Side-chain swaps in a minibinder against a Nudix hydrolase domain

A tryptophan on a loop is the most distinctive residue of this site on a Nudix hydrolase domain-containing protein from Alphaproteobacteria. All structures and outcomes below came from a structural model and are plausible predictions, untested by experiment.

Target sequence: MTNRPIRLAVRGVLLQGDRLLLVNAWPGGVSDLWCAPGGGVEKGQSLPDNLAREIMEECGLSVTVGAPCLVNEFHNPSDGFHQVEIFFRCQLTSALPPAWTDPEGVVTKRRFFSRDEVQRLHLKPDSLRHIPWSDAIAYDALELLTK

Starting binder, 72 residues: MKLTEEEKKVLRALAKQASLYSDGPFNEFTVLAAVPDVGFTKKNKKIYDDIVIRAAKEYGLEGFFKLLEEFR

Predicted starting complex, target first:
Amino acid sequence: MTNRPIRLAVRGVLLQGDRLLLVNAWPGGVSDLWCAPGGGVEKGQSLPDNLAREIMEECGLSVTVGAPCLVNEFHNPSDGFHQVEIFFRCQLTSALPPAWTDPEGVVTKRRFFSRDEVQRLHLKPDSLRHIPWSDAIAYDALELLTK
Amino acid sequence: MKLTEEEKKVLRALAKQASLYSDGPFNEFTVLAAVPDVGFTKKNKKIYDDIVIRAAKEYGLEGFFKLLEEFR
């Protein structure tokens, strides 16, 4: 068994009004999986700085990064993949550009979703269905990857 | 699927990065973790996106993972 690192990532919980920012996990709409914007942590920068950079790169948005609100842990026992994601509440510091939601005329890359819409999405982690609209701080157990 | 040498270089980099995270066959969790960690240039990220779209259309995402295994 090879000694594999635990991957550390950061994710943004960004509400505009009551709507949550999500990004598609895969390019070109090849999958319907939505997730929070963010990515892997680079050494030498704080978690908030990593997150602000990732949100700018992925979404073209400037944010302030507030308090952490969710820790999600993925562990696949069969292949040893192990990831910890820390979610931070964020606030926009800039206005949305006019074409932000649909920068190429196709609404499959990134979007603000209402709470009702979020309930119907293929979405990871499941706690994104309630944490953004509460004051809670939570830990998600590993999502079970059986079979 | 026919790949240019430049496309093959992108897949080799991705396969190398994804191999750091797991012992098993590539899957959506390991690949999605690896993509941002490769450090793709803007150009190479577009090459990656185009490969995924083409492969998924022809073979599905599972087929893309199998294609990537050839570059492990």

At the start, the binder's second, third and fourth helices gathered around the target loop carrying Trp26 and Pro27. Its first two helices and the loop between them met the target's Arg4, Arg7, Asp79 and Phe81. Each round made one swap in the running best, initially the starting binder.

1. Asn27→Ser, in the binder loop before helix 2, ranked about the same and was not kept. Serine preserved the hydrogen bond to the target's Asp79, and the binder's Ser22 and Thr30 also bonded to that residue. Either small polar side chain apparently suited the carboxylate.

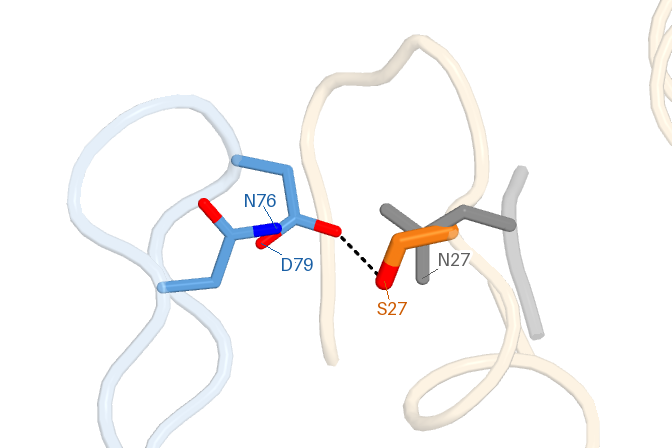
Asn27→Ser beside the target's Asn76 and Asp79, with the old side chain gray, the new one orange and target residues blue. These views use one predicted model apiece and draw its polar contacts as dashes; some don't hold up in repeat predictions, and the text doesn't count them.

2. Leu32→Tyr, in helix 2, ranked worse. Leucine had rested against the target's Ala25 and Trp26; tyrosine retained both and reached Cys35, while the binder's Phe29 lost contact with the target's Phe81. The larger ring may have shifted the helix in its seat.

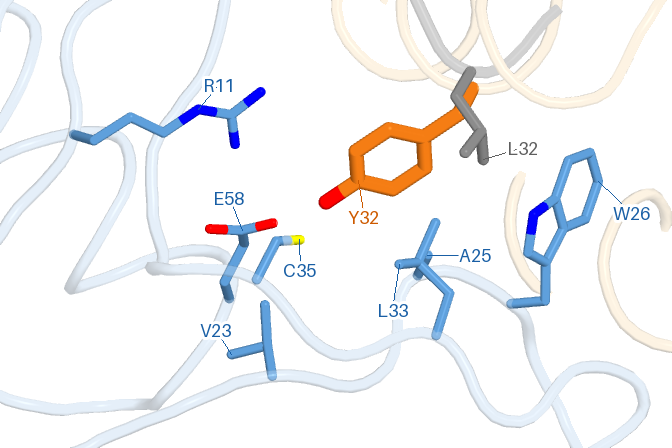
Leu32→Tyr with the target's Ala25, Trp26 and Cys35.

3. With Phe29→Ile, also in helix 2, the ranking was essentially unchanged, and the running best stood. Isoleucine still touched the target's Phe74 and Phe81 but no longer Leu145, suggesting that neither the aromatic ring nor its longer reach was needed.

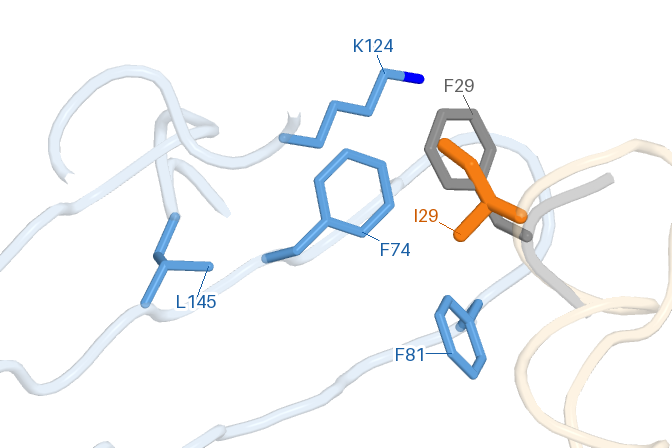
Phe29→Ile with the target's Phe74, Phe81 and Leu145.

4. Asp37→Phe gave a design that ranked worse. This helix 2 aspartate had formed a salt bridge with the target's Arg7, whereas phenylalanine only lay against Arg7 and Gly40. Nonpolar contact was probably a poor substitute for pairing the arginine's charge.

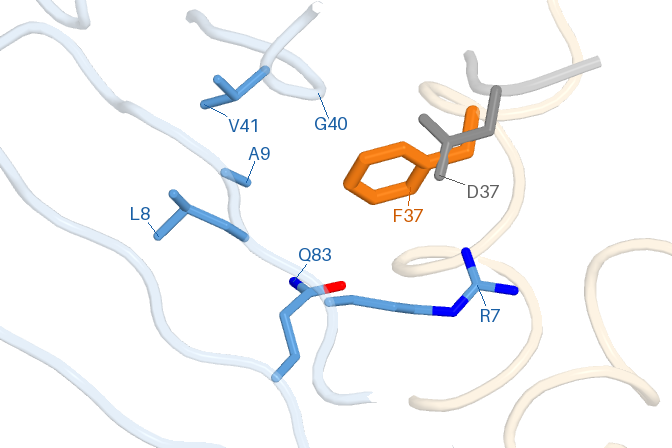
Asp37→Phe with the target's Arg7 and Gly40.

5. Ala33→Glu, in helix 2, also ranked worse. Alanine had nestled against the target's Arg7 and Phe81, with a backbone hydrogen bond to Arg7. Glutamate kept these and added salt bridges to Arg7 and Arg11 and a hydrogen bond to Gln83, but came close to the target's negatively charged Glu85. Crowding, together with that repulsion, may have outweighed the new bonds.

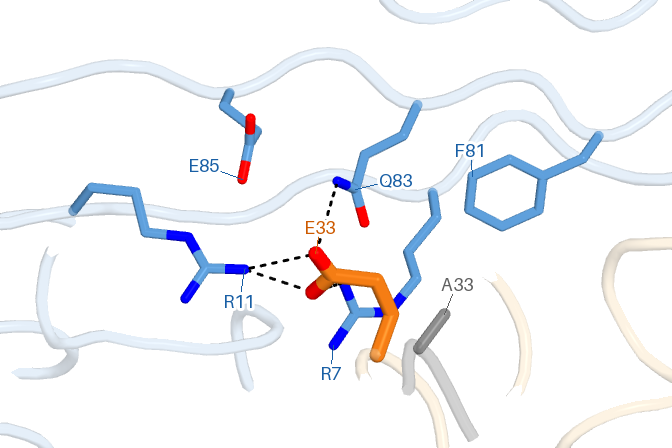
Ala33→Glu among the target's Arg7, Arg11, Phe81, Gln83 and Glu85.

6. A worse ranking followed Ala56→Arg in helix 3. Alanine had sat against the target's Val30, while arginine merely grazed Trp26, Pro27, Val30 and Ser31. The long, charged side chain seemed to give up a snug nonpolar contact without finding a partner.

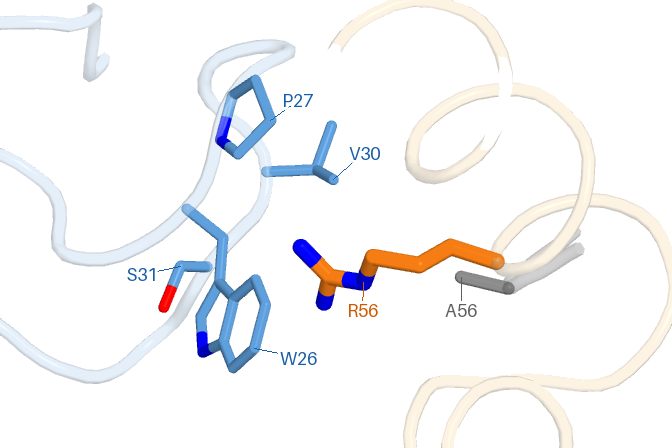
Ala56→Arg near the target's Trp26, Pro27, Val30 and Ser31.

7. Ser22→His, in the loop after helix 1, ranked worse. Histidine kept serine's contacts with the target's Asp79 and Phe81, but the backbone hydrogen bond to Arg4 disappeared, as did the contact between the binder's Phe29 and Phe81. A backbone bond needs no particular side chain, so the bulkier ring probably displaced the loop.

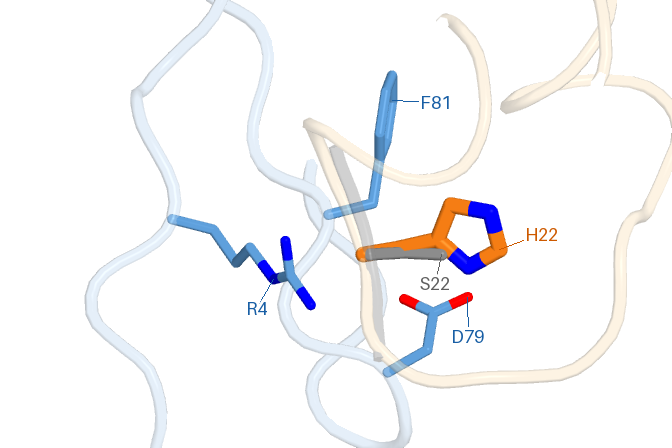
Ser22→His with the target's Arg4, Asp79 and Phe81.

8. After Asp49→Gly in helix 3, the design ranked worse. Aspartate had leaned on the target's Pro27, which glycine scarcely reached, although the binder's Tyr48 now made contact with it. The binder's Leu32 also lost the target's Ala25. Removing the side chain may have loosened the fit, and glycine tends to weaken helices.

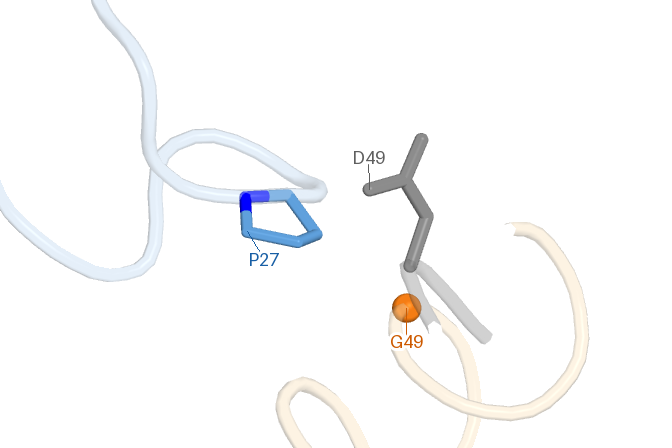
Asp49→Gly beside the target's Pro27.

9. Ile53→Ser, one turn further along helix 3, likewise ranked worse. Isoleucine had covered the target's Pro27 and Gly28; serine only brushed these and Val30. This largely nonpolar stretch of loop appeared to need a larger hydrophobic partner.

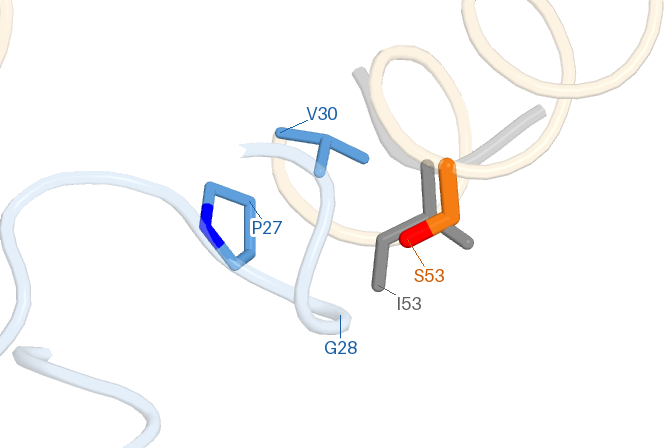
Ile53→Ser with the target's Pro27, Gly28 and Val30.

10. Thr30→Val, in helix 2, made no real difference to the ranking and was set aside. The two side chains are similar in shape, and both touched the target's Phe81. Neighboring contacts shuffled, but threonine's hydroxyl seemed dispensable.

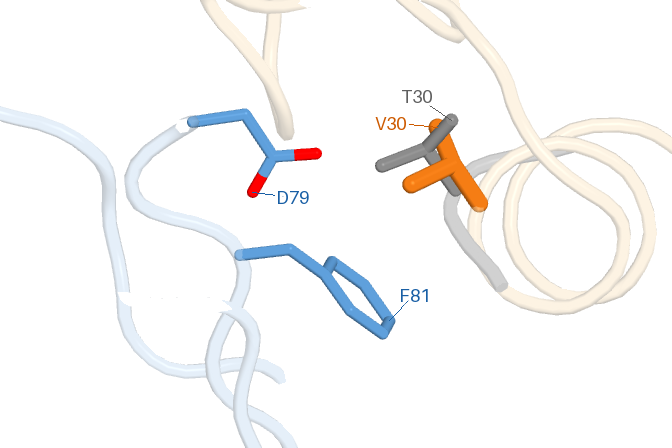
Thr30→Val with the target's Asp79 and Phe81.

11. Phe65→Ile, in helix 4, ranked better and became the running best. Phenylalanine had touched the target's Trp26, whereas isoleucine made no lasting contact with the target. Instead, the binder's adjacent Phe64 came against Trp26, and its Ser22 gained a hydrogen bond to the target's Asp79. The smaller residue may have let Phe64 settle more comfortably around the tryptophan.

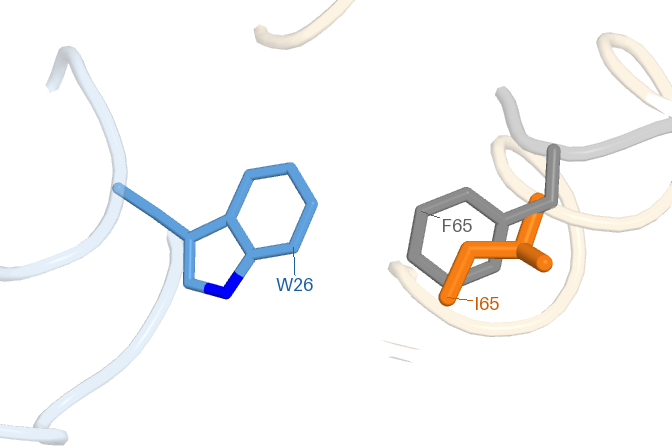
Phe65→Ile near the target's Trp26.

12. Leu61→Lys, also in helix 4, ranked worse than the new running best. Lysine retained leucine's contact with the target's Trp26 and added a hydrogen bond to the target's Ser31. That bond probably did not repay the cost of placing a charged, flexible side chain in the tryptophan's hydrophobic surroundings.

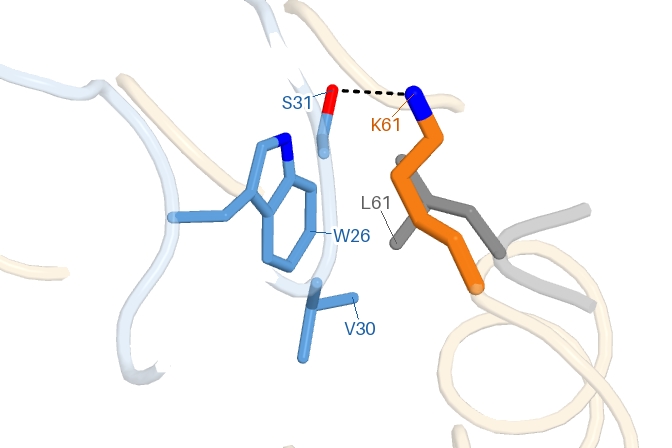
Leu61→Lys with the target's Trp26 and Ser31.

13. Ala33→Val ranked far worse. The model could no longer place the binder on the target with confidence, so no new contacts could be compared with alanine's against the target's Arg7 and Phe81. Alongside round 5, this suggested a tight space, where a side chain branching close to the backbone was even harder to accommodate than flexible glutamate.

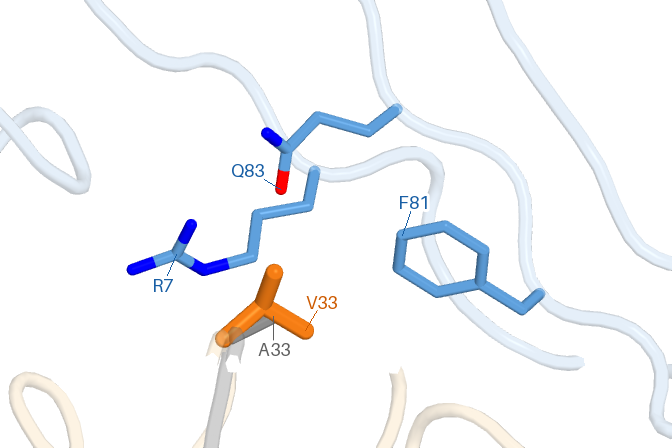
Ala33→Val with the target's Arg7, Phe81 and Gln83.

14. With Pro36→Glu in helix 2, the design ranked better, and the swap was carried forward. Proline had made only glancing contact with the target's Arg7. Glutamate formed salt bridges with Arg7 and Arg11 and lay against Gly39, although the binder's Ala33 lost its backbone bond to Arg7. These were the same arginines reached in round 5, now approached without nearing the target's Glu85 or enlarging the binder's Ala33, which may explain the difference.

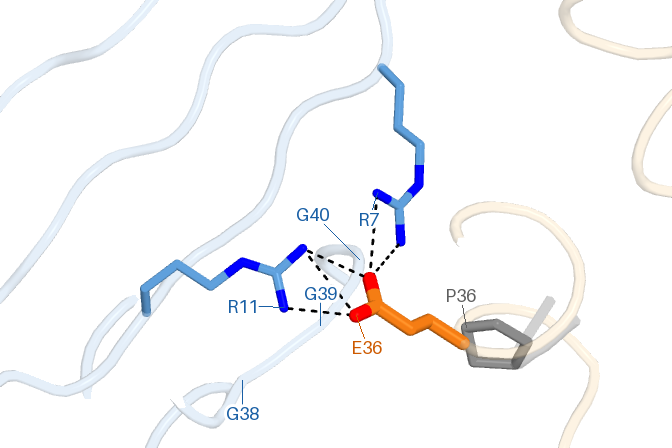
Pro36→Glu with the target's Arg7, Arg11 and Gly39.

15. Glu36→Gln ranked worse, so the glutamate stayed. Both salt bridges and the contact with the target's Gly39 gave way to a hydrogen bond with Arg11. Because glutamine is nearly the same size but neutral, the comparison pointed to negative charge, beyond simply removing proline, as a source of the gain in round 14.

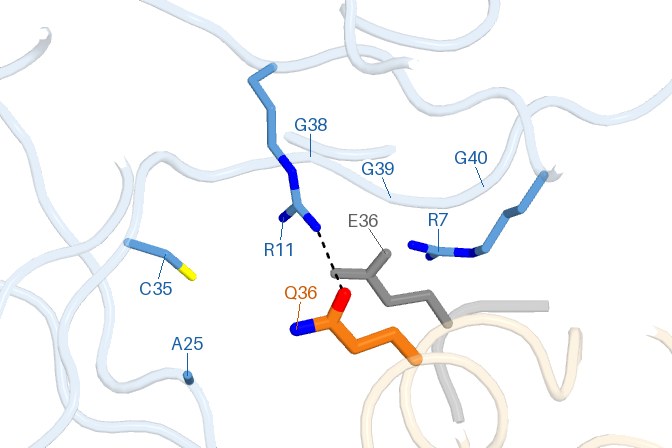
Glu36→Gln with the target's Arg7, Arg11 and Gly39.

16. Asp23→Pro, in the loop after helix 1, ranked level with the running best and was not adopted. Aspartate had made a salt bridge to the target's Arg4, a hydrogen bond to Thr2 and a backbone bond with Asp79; proline simply rested against Arg4 and Asp79. The contacts did not explain why losing these bonds went unpenalized.

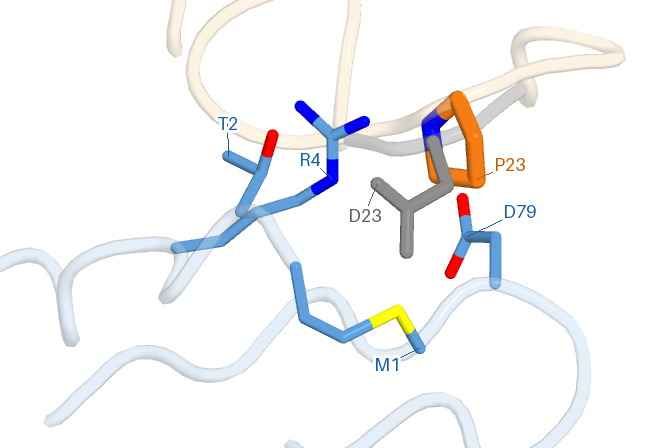
Asp23→Pro with the target's Thr2, Arg4 and Asp79.

17. The ranking held steady with Val31→Ile in helix 2, and valine was retained. Both residues touched the target's Trp26, so the extra carbon apparently fitted without adding anything useful.

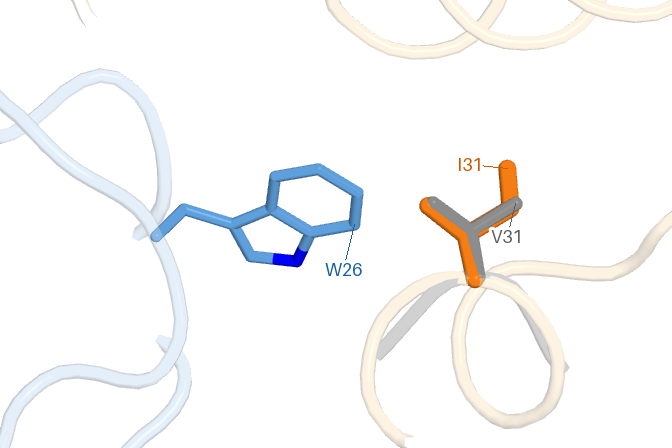
Val31→Ile beside the target's Trp26.

18. Phe29→Ser ranked better and entered the running best. Phenylalanine had by then been touching the target's Phe74, Phe81, Lys124 and Leu145, of which serine kept only Phe81. The contacts alone did not account for the gain. A small residue may have let helix 2 sit more easily, which would fit the still bulky isoleucine bringing no benefit in round 3, albeit in an earlier design.

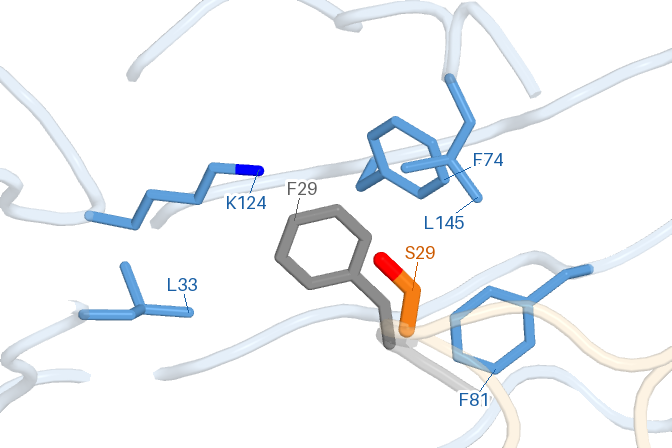
Phe29→Ser with the target's Phe74, Phe81, Lys124 and Leu145.

19. Asp49→Asn ranked worse and was dropped. Asparagine touched the target's Pro27 just as aspartate had, leaving no change in contacts to explain the result. Since glycine had also done worse here, the negative charge may have mattered, perhaps within the binder itself.

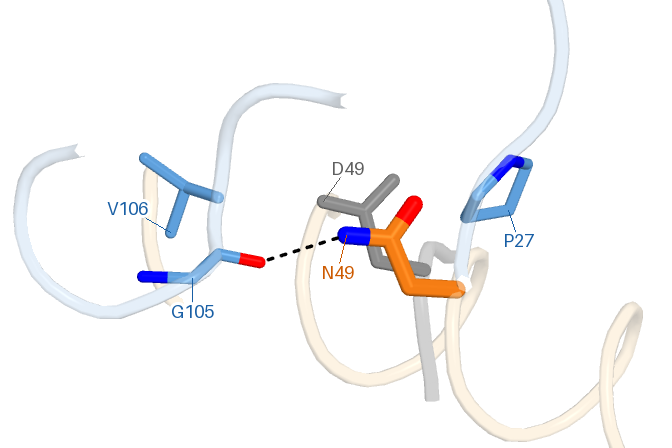
Asp49→Asn with the target's Pro27, Gly105 and Val106.

The best design overall was that of round 18, carrying Phe65→Ile + Pro36→Glu + Phe29→Ser. It ranked far better than the starting binder, and its interface was predicted with confidence.

Final binder: MKLTEEEKKVLRALAKQASLYSDGPFNESTVLAAVEDVGFTKKNKKIYDDIVIRAAKEYGLEGFIKLLEEFR

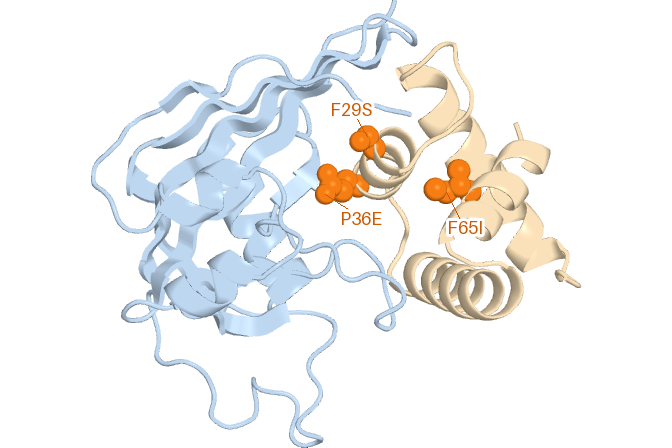
The final complex, with the target pale blue, the binder pale orange and the side chains that differ from the start as orange spheres.

For this target, the predictions favored a hydrophobic cradle around the loop from Ala25 to Val30. The binder's Val31, Leu32, Val52, Leu61 and Phe64 surrounded the target's Trp26, while its Ile53 and Ala56 covered the rest of the loop. Aspartate was preferred at binder position 49, and isoleucine over phenylalanine at 65. Long positive side chains at 56 or 61, tyrosine at 32 and serine at 53 were disfavored.

Opposite the target's Arg7 and Arg11, the predictions favored negative charge, supplied by the binder's Glu36 and Asp37; neutral replacements ranked worse at both. Around the target's Phe81 they favored small binder residues: serine at 22 and 29 and, above all, alanine at 33, where both larger side chains did worse. Binder positions 23, 27, 30 and 31 tolerated the alternatives tried. Additional contacts were no reliable guide, and were best avoided where they came with extra bulk in a tight space or an acid near the target's Glu85.